# Side-chain replacements in a nanobody designed against Imm1

A leucine ends the chain of immunity protein Imm1, and in the starting model it lay against both the first and second complementarity-determining regions (CDR1 and CDR2) of a 120-residue nanobody. The surrounding site consisted mainly of strands and loops, with both hydrophobic and charged side chains.

Target sequence: MDVLWSATDLESGRSSAIERHSGIEELADHFTALRSRGRGYVEVRRPGSEFPLLTLGFQDNHAVIHVFGDAERSSLLIGDGTAASDASVHVPIMDDLVVFSGDLALDVDRAWITVHHFIRTGRPAELGEWREL

Starting nanobody sequence: QVQLVETGGGLVQAGGSLRLSCAASGNLRNVLMMGWFRQAPGKQRELVAAIYFGGPTEYADSVKGRFTISRDNTKGSVYLQMNSLKPEDTAVYYCAAQAIRPRGYLYDYWGRGTQVTVSS

A model of the two together, with the target as the first chain:
């Protein structure tokens, strides 16, 4: 199962826009390493399509997921209740921490399962409810 | 593109109040944050207050309890209510917005700034 992806680099700790083309196992290993470091950012798309493009940013146990359906439109996945709705969660977008309300946070391990499902199916609508930006 | 225009600056005595307004126009999709920064002469620009998508706010420690950021989603306007002003609040105040693009890029948009002068 092939995927195109970019992520926070394990050696430098900085995000790279350079895409890798691999099987999902390489991405899973990379995510596991980022998870053990406590912070990371990943972008994924399926081979043959520039969109949809899915992103996952996480810090500690909280993650936020965007989808870009095209160059102009993005949406945020509604969270799973892991954080209180009025809480502030901080996750990286590339190298910058950005603040989101807690109702947009997912547990980081559930967020990874969500990304895996997207890579397998290519269907963002199956991942849950989206809030347009 | 996003255009930001600040109004409401001016001269005020210490202890007074001002309300800054920022009118935002253009393509406001994908905006994750709007906020206010300030720069005093010879100093670096610093965050004063930010409001994020969905409502969370952040404030510089030096203004907590005195300044309040708010947003009118119907007008696309952002406001900064400044109470109990001090001479050290004297600065040019800039409205800013941060938007996300594909490939994780964050783009910053800035207004021209409005002068706030607090006399003792």
């Amino acid at each position: 199962m092939d995927v195109l992806w970019s992520a926070t680099d394990l050696e430098s700790g900085r995000s790279s826009a350079i895409e890798r083309h691999s099987g999902i196992e390489e991405l899973a290993d990379h995510f596991t390493a980022l998870r053990s470091r406590g912070r990371g950012y990943v972008e994924v798309r399926r081979p043959g399509s520039e969109f949809p493009l899915l992103t996952l940013g996480f810090q500690d146990n909280h993650a936020v997921i965007h989808v870009f359906g095209d160059a102009e439109r993005s949406s945020l996945l509604i969270g799973d209740g892991t954080a209180a709705s009025d809480a502030s969660v901080h996750v990286p977008i590339m190298d910058d921490l950005v603040v989101f309300s807690g109702d947009l946070a997912l547990d980081v391990d559930r967020a990874w399962i969500t990304v895996h499902h997207f890579i397998r199916t290519g269907r963002p609508a199956e991942l849950g409810e989206w809030r347009e930006l | 593109q996003v255009q930001l225009v600040e109004t409401g600056g001016g001269l005020v005595q210490a202890g007074g109040s001002l309300r800054l307004s920022c009118a935002a126009s253009g393509n406001l999709r994908n905006v994750l944050m709007m906020g206010w920064f300030r720069q005093a002469p010879g100093k670096q620009r610093e965050l004063v207050a930010a409001i994020y998508f969905g409502g969370p706010t952040e404030y510089a420690d030096s203004v907590k309890g005195r300044f309040t950021i708010s947003r009118d989603n119907t007008k696309g306007s952002v406001y900064l209510q400044m109470n109990s002003l001090k001479p050290e609040d004297t600065a040019v105040y800039y409205c800013a917005a941060q938007a996300i693009r594909p490939r994780g890029y964050l783009y910053d948009y800035w207004g021209r700034g409005t002068q706030v002068t607090v006399s003792s």

All structures and binding outcomes described here were computed, and none was measured. Residues are numbered sequentially along each chain, not by an antibody scheme. Each design was made from and compared with the reference, meaning the best design up to that point.

## L32I and Y52W

Combining L32I in CDR1 with Y52W in CDR2 reduced predicted binding. In the starting design, binder L32 lay against target V98, F100 and L133, while binder Y52 rested on target V99. The variant could not be placed reliably, so its contacts were unknown. Branching closer to the backbone at position 32 or a larger ring at position 52 may have fitted this hydrophobic surface poorly. The starting design remained the reference.

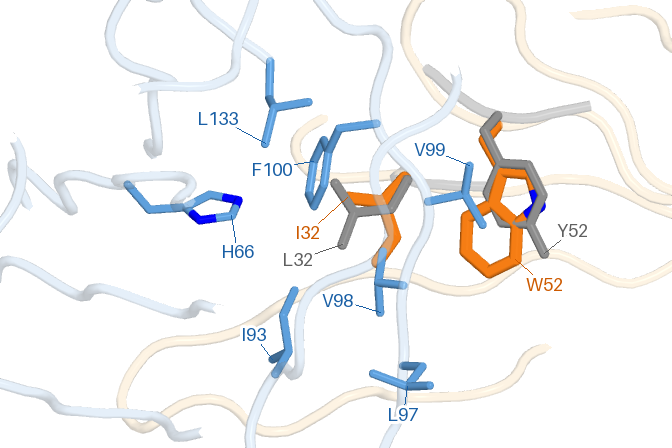
L32I and Y52W, with old side chains in gray, new ones in orange, and target residues including V98, V99, F100 and L133 in blue. Here and below, any dashes link polar atoms that lie close in one sampled model; the text goes by what most predictions agree on, which may be fewer bonds.

## N30M and P102A

N30M in CDR1 and P102A in CDR3 were together predicted to impair binding severely. Binder N30 had hydrogen-bonded to target S74 and to the backbone of target E72 and S74, and binder P102 had nestled against target F51, F68 and A71. No dependable model of the new complex emerged. Methionine cannot reproduce an amide's hydrogen bonds, and alanine lacks the ring that stiffens a loop, so either replacement could have been responsible. Neither was kept.

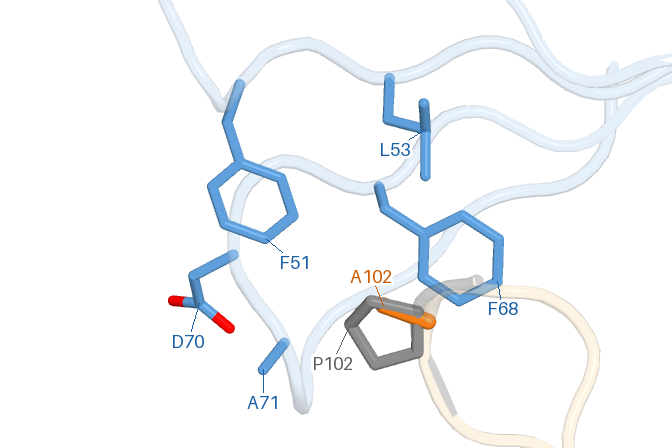
P102A beside target F51, L53, F68 and A71.

## R103K and L106W

Predicted binding was greatly reduced by the CDR3 pair R103K and L106W. Binder R103 had formed a salt bridge with target E50, close to the positive target R45, and binder L106 had contacted target I93 and D96. The variant's position on the target was uncertain. Lysine keeps the charge but has less reach and fewer hydrogen-bond donors, while tryptophan may have been too bulky. Both were discarded.

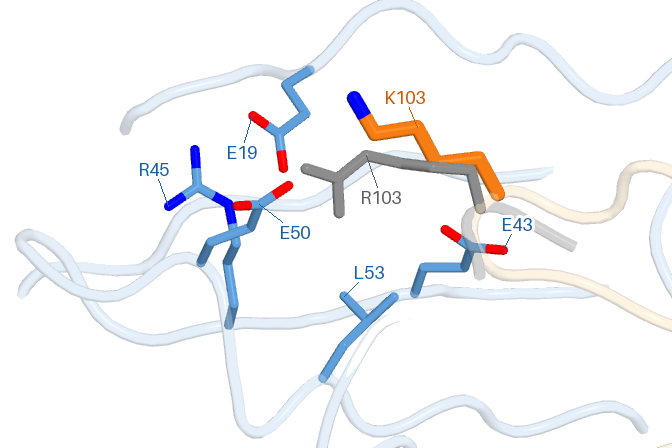
R103K among target E19, E43, R45 and E50.

## N27L

The single CDR1 replacement N27L improved predicted binding. Binder N27 had only grazed target E72, and the leucine made no persistent contact with the target. The contacts therefore did not explain the gain, although an effect on the shape of CDR1 was possible. This design became the reference.

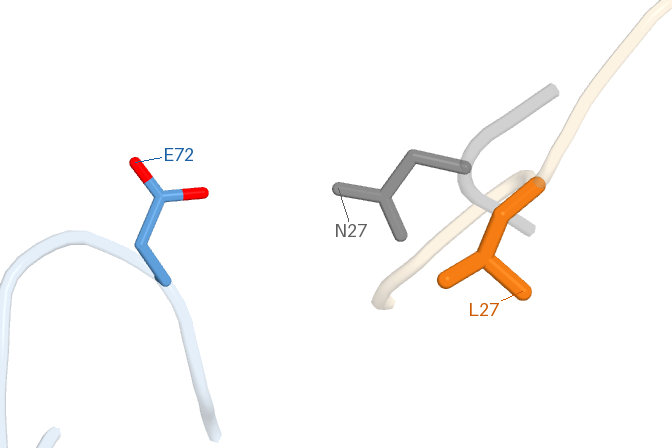
N27L shown with target E72.

## Y105L

With Y105L in CDR3, predicted binding was essentially unchanged. Binder Y105 had brushed target A17 and M94, whereas the leucine had no lasting partner. Elsewhere, binder R103 gained a salt bridge with target E43, without a net benefit. The tyrosine ring appeared to contribute little to the interface, and the reference was retained.

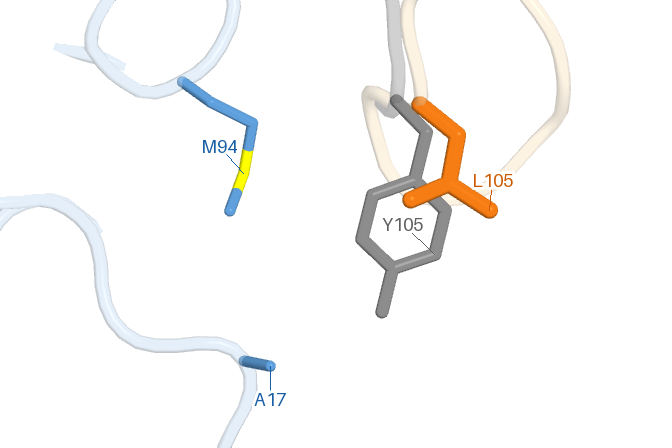
Y105L shown with target A17 and M94.

## G54E and I100F

G54E in CDR2 together with I100F in CDR3 was predicted to improve binding. Binder G54 had made marginal contact with target S101, whereas the glutamate lay along target R131 and formed a salt bridge with it. Binder I100 had contacted target H66, F68 and I93, and the phenylalanine kept these partners while also reaching target Y41, T55 and M94. In addition, binder L32 now met target I93, binder Y52 met target V98, and binder Q98 hydrogen-bonded to target D96.

Charge pairing and fuller occupation of a partly aromatic pocket were both plausible causes, but their contributions were not separated. Both replacements were carried forward.

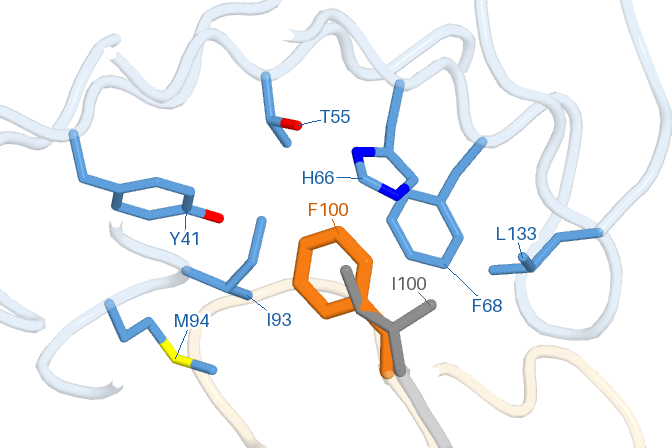
I100F among target Y41, T55, H66, F68, I93, M94 and L133.

## V31I and G104N

Predicted binding improved with V31I in CDR1 and G104N in CDR3. Binder residue 31 only skimmed target L133, as either valine or isoleucine. Binder G104 had offered a backbone hydrogen bond to target E43. Asparagine preserved it, added hydrogen bonds to target S6, S15 and E43, and fitted against target A17, E43 and M94.

A small amide can both donate and accept hydrogen bonds, which should suit a patch of serines and glutamate. The visible changes centred on position 104, although a contribution from V31I could not be excluded. The pair entered the reference.

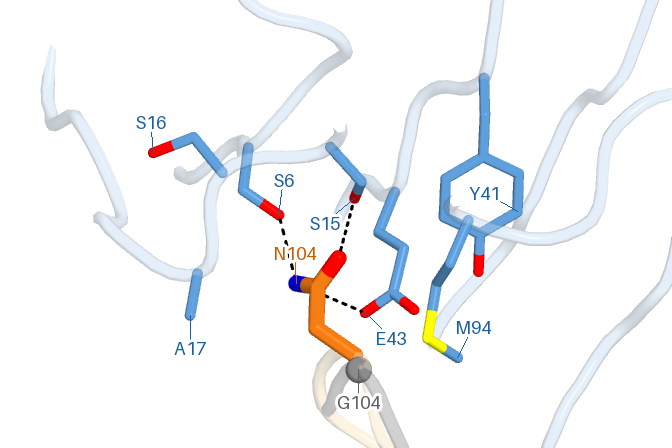
G104N with target S6, S15, A17, E43 and M94.

## Y52F and Y107E

The design carrying Y52F in CDR2 and Y107E in CDR3 showed improved predicted binding. The ring at binder position 52 covered target V98 and V99 with or without its hydroxyl, and neither residue at binder position 107 engaged the target consistently. The contacts offered no explanation for the improvement. Both replacements were adopted.

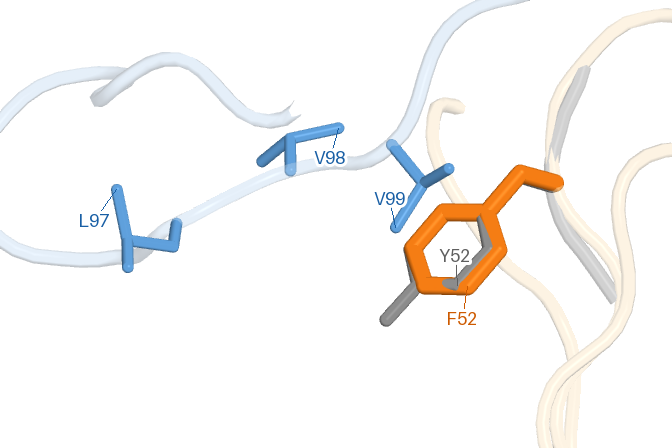
Y52F beside target L97, V98 and V99.

## R29K and L32W

The CDR1 replacements R29K and L32W sharply reduced predicted binding. Binder R29 had sat near the similarly charged target R73, while the lysine made only slight contact with target E72. Binder L32 had fitted among target I93, V98, F100 and L133, but tryptophan retained only V98.

Binder Q98 also lost its hydrogen bond to target D96, and binder F100 lost contact with target M94. An oversized side chain may have pushed the surfaces apart, outweighing any relief as binder E54 moved away from the negative target D103. The role of R29K was not isolated, and neither replacement was kept.

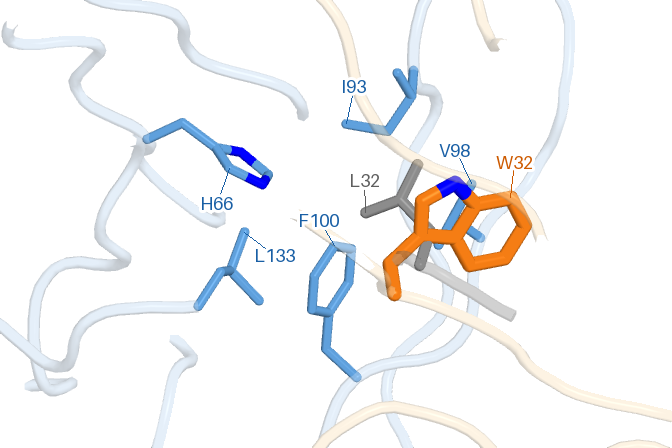
L32W with target I93, V98, F100 and L133.

## F52Y and N104R

Restoring tyrosine through F52Y while introducing N104R was predicted to impair binding. Binder residue 52 stayed against target V98 and V99. At binder position 104, arginine kept a hydrogen bond to target S6 and formed a salt bridge with target E43, but gave up the asparagine's side-chain and backbone hydrogen bonds to E43 and its contact with target A17.

The salt bridge from binder R103 to target E19 also disappeared, as did the contacts of binder N30 with target R73 and binder F100 with target L133. Accommodating the long arginine may have cost more than its charge pairing returned. The reference stood.

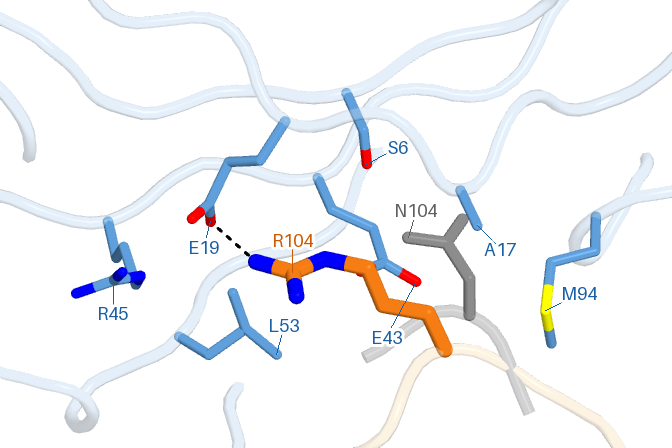
N104R near target S6, A17, E19 and E43.

## Y105R

Y105R in CDR3 left predicted binding about the same. Tyrosine and arginine each made only glancing contact with target M94, suggesting a peripheral position where a positive charge neither helped nor interfered. The replacement was not adopted.

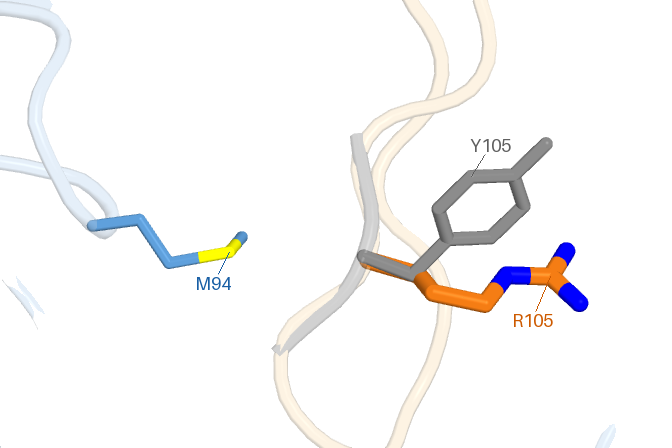
Y105R next to target M94.

## F52Y and Y105R

When F52Y was combined with Y105R, predicted binding was effectively unchanged. Binder Y52 covered target V98 and V99 as phenylalanine had, and binder R105 remained at the fringe of target M94. Since Y105R alone had been neutral, the hydroxyl at position 52 appeared to matter little. By inference, N104R was the likelier cause of the loss in the earlier design containing F52Y. The reference was kept.

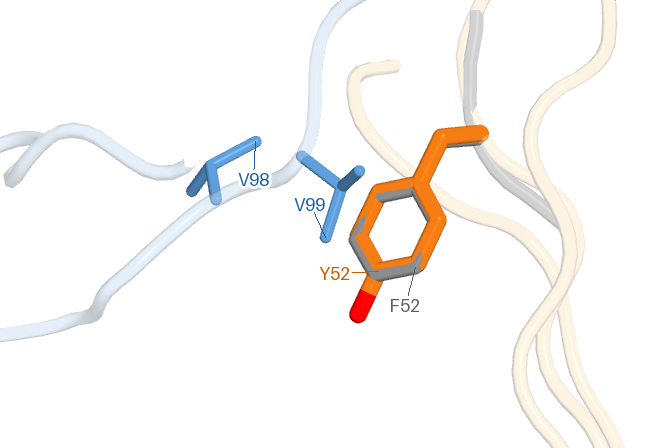
F52Y alongside target V98 and V99.

## F53H and L106R

A large reduction in predicted binding followed F53H in CDR2 and L106R in CDR3. Binder F53 had been seated among target L76, L104, R131 and L133, of which histidine reached only L133. Binder L106 had contacted target M94 and D96; arginine formed a salt bridge with D96 but lost M94. Binder E54 shifted its packing from target R131 to target L104 and left the vicinity of target D103, while binder L32 lost target F100.

The smaller, more polar ring probably suited the leucine-rich patch poorly, though L106R may have shared in the loss. Both were dropped.

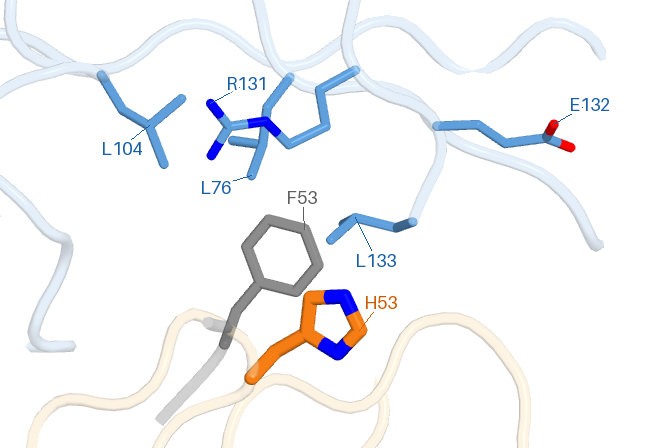
F53H with target L76, L104, R131 and L133.

## F52Y and A99V

Pairing F52Y with A99V in CDR3 made no appreciable difference to predicted binding. Binder residue 52 again lay over target V98 and V99, and neither alanine nor valine at binder position 99 held a stable target contact. A salt bridge appeared between binder R29 and target E132 without evident benefit. The reference did not change.

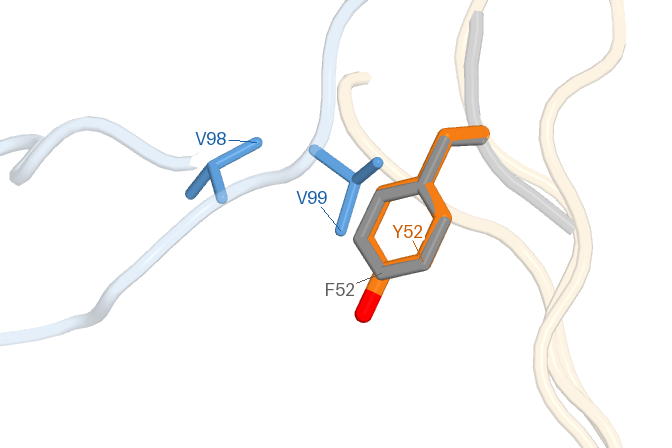
F52Y shown against target V98 and V99.

## F52I and P56Q

F52I and P56Q, both in CDR2, were predicted to impair binding greatly. Binder F52 had covered target V98 and V99, and binder P56 had rested on the overlapping stretch of target V99, F100 and S101. The variant yielded no trustworthy arrangement of the complex. Loss of the flat aromatic face, or exchange of a rigid proline for a flexible polar residue, may have undone the fit along this strand. Neither replacement was retained.

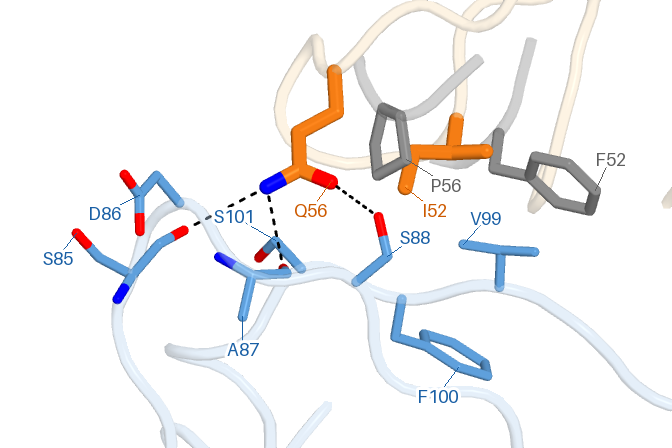
F52I and P56Q near target S88, V99, F100 and S101.

## Y105L in the updated reference

Introduced into the current reference, Y105L again left predicted binding essentially unchanged. Leucine, like tyrosine, scarcely reached target M94. Aromatic, aliphatic and charged residues had thus behaved alike at binder position 105, consistent with a minor role for its side chain. Tyrosine was kept.

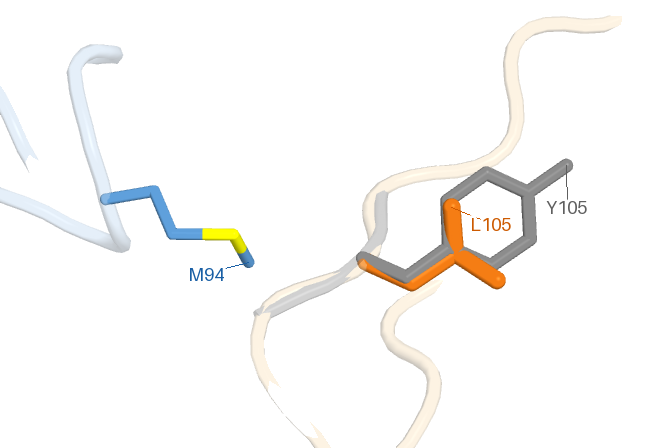
Y105L beside target M94.

## F53K and L106I

Predicted binding was strongly reduced by F53K in CDR2 with L106I in CDR3. Lysine at binder position 53 retained target L133 but lost target L76, L104 and R131. Binder I106 kept the leucine's contacts with target M94 and D96 and added target I93. Elsewhere, binder L32 lost target I93 and F100, binder N104 gained a hydrogen bond to target S15, and binder E54 moved away from target D103.

Because packing at position 106 survived, placing a charge in the hydrophobic site of binder F53 seemed the likelier cause. This agreed with the histidine result, although position 53 was never changed alone. The pair was rejected.

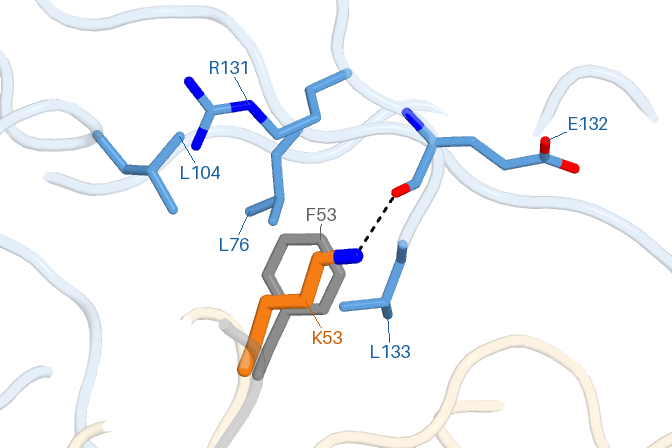
F53K with target L76, L104, R131 and L133.

## The resulting design

The best design overall was the one obtained on adding Y52F and Y107E. It carried N27L, V31I, Y52F, G54E, I100F, G104N and Y107E. Its predicted binding was greatly improved over the start, and its interface was modelled with confidence.

Final nanobody sequence: QVQLVETGGGLVQAGGSLRLSCAASGLLRNILMMGWFRQAPGKQRELVAAIFFEGPTEYADSVKGRFTISRDNTKGSVYLQMNSLKPEDTAVYYCAAQAFRPRNYLEDYWGRGTQVTVSS

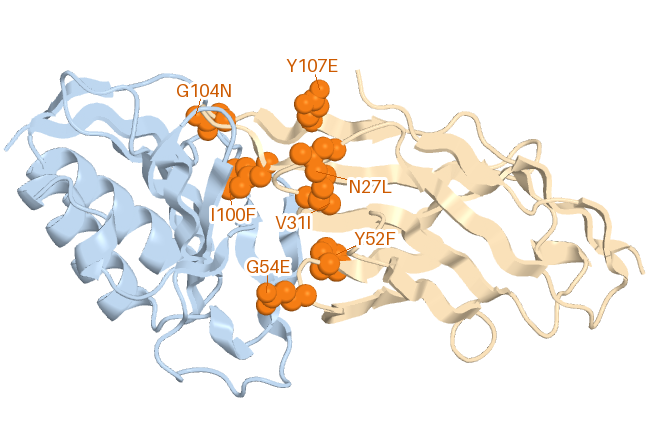
The whole final complex, with Imm1 in pale blue, the nanobody in pale orange, and side chains that differ from the start as orange spheres.

## What the predictions favor against Imm1

The predictions favored a closely fitted hydrophobic centre. On the binder, this meant leucine at position 32 against target I93, V98, F100 and L133, phenylalanine at 53 against target L76, L104 and L133, and phenylalanine at 100 in the pocket around target Y41, H66 and F68. Either phenylalanine or tyrosine served at binder position 52. Prolines at 56 and 102 and leucine at 106 completed the binder's packing surface.

Around this centre, the favored designs had well-matched polar groups: binder N30 at target E72 and S74, binder E54 beside target R131, binder R103 near target glutamates, and the compact amide of binder N104 at target S6 and E43. Binder E58 and Q98 hydrogen-bonded to target H90 and D96, respectively. Binder position 105 tolerated varied chemistry, while binder L27, I31 and E107 were carried forward with little or no target contact.

The predictions argued against tryptophan at binder positions 32, 52 and 106, histidine or lysine at 53, and arginine at 104 or 106. They also disfavored removing the amide at 30, the aromatic ring at 52 or either interface proline. These cautions all rest on paired replacements, so individual blame remains an inference. A new salt bridge did not ensure improved predicted binding, particularly when existing packing or hydrogen bonds were lost.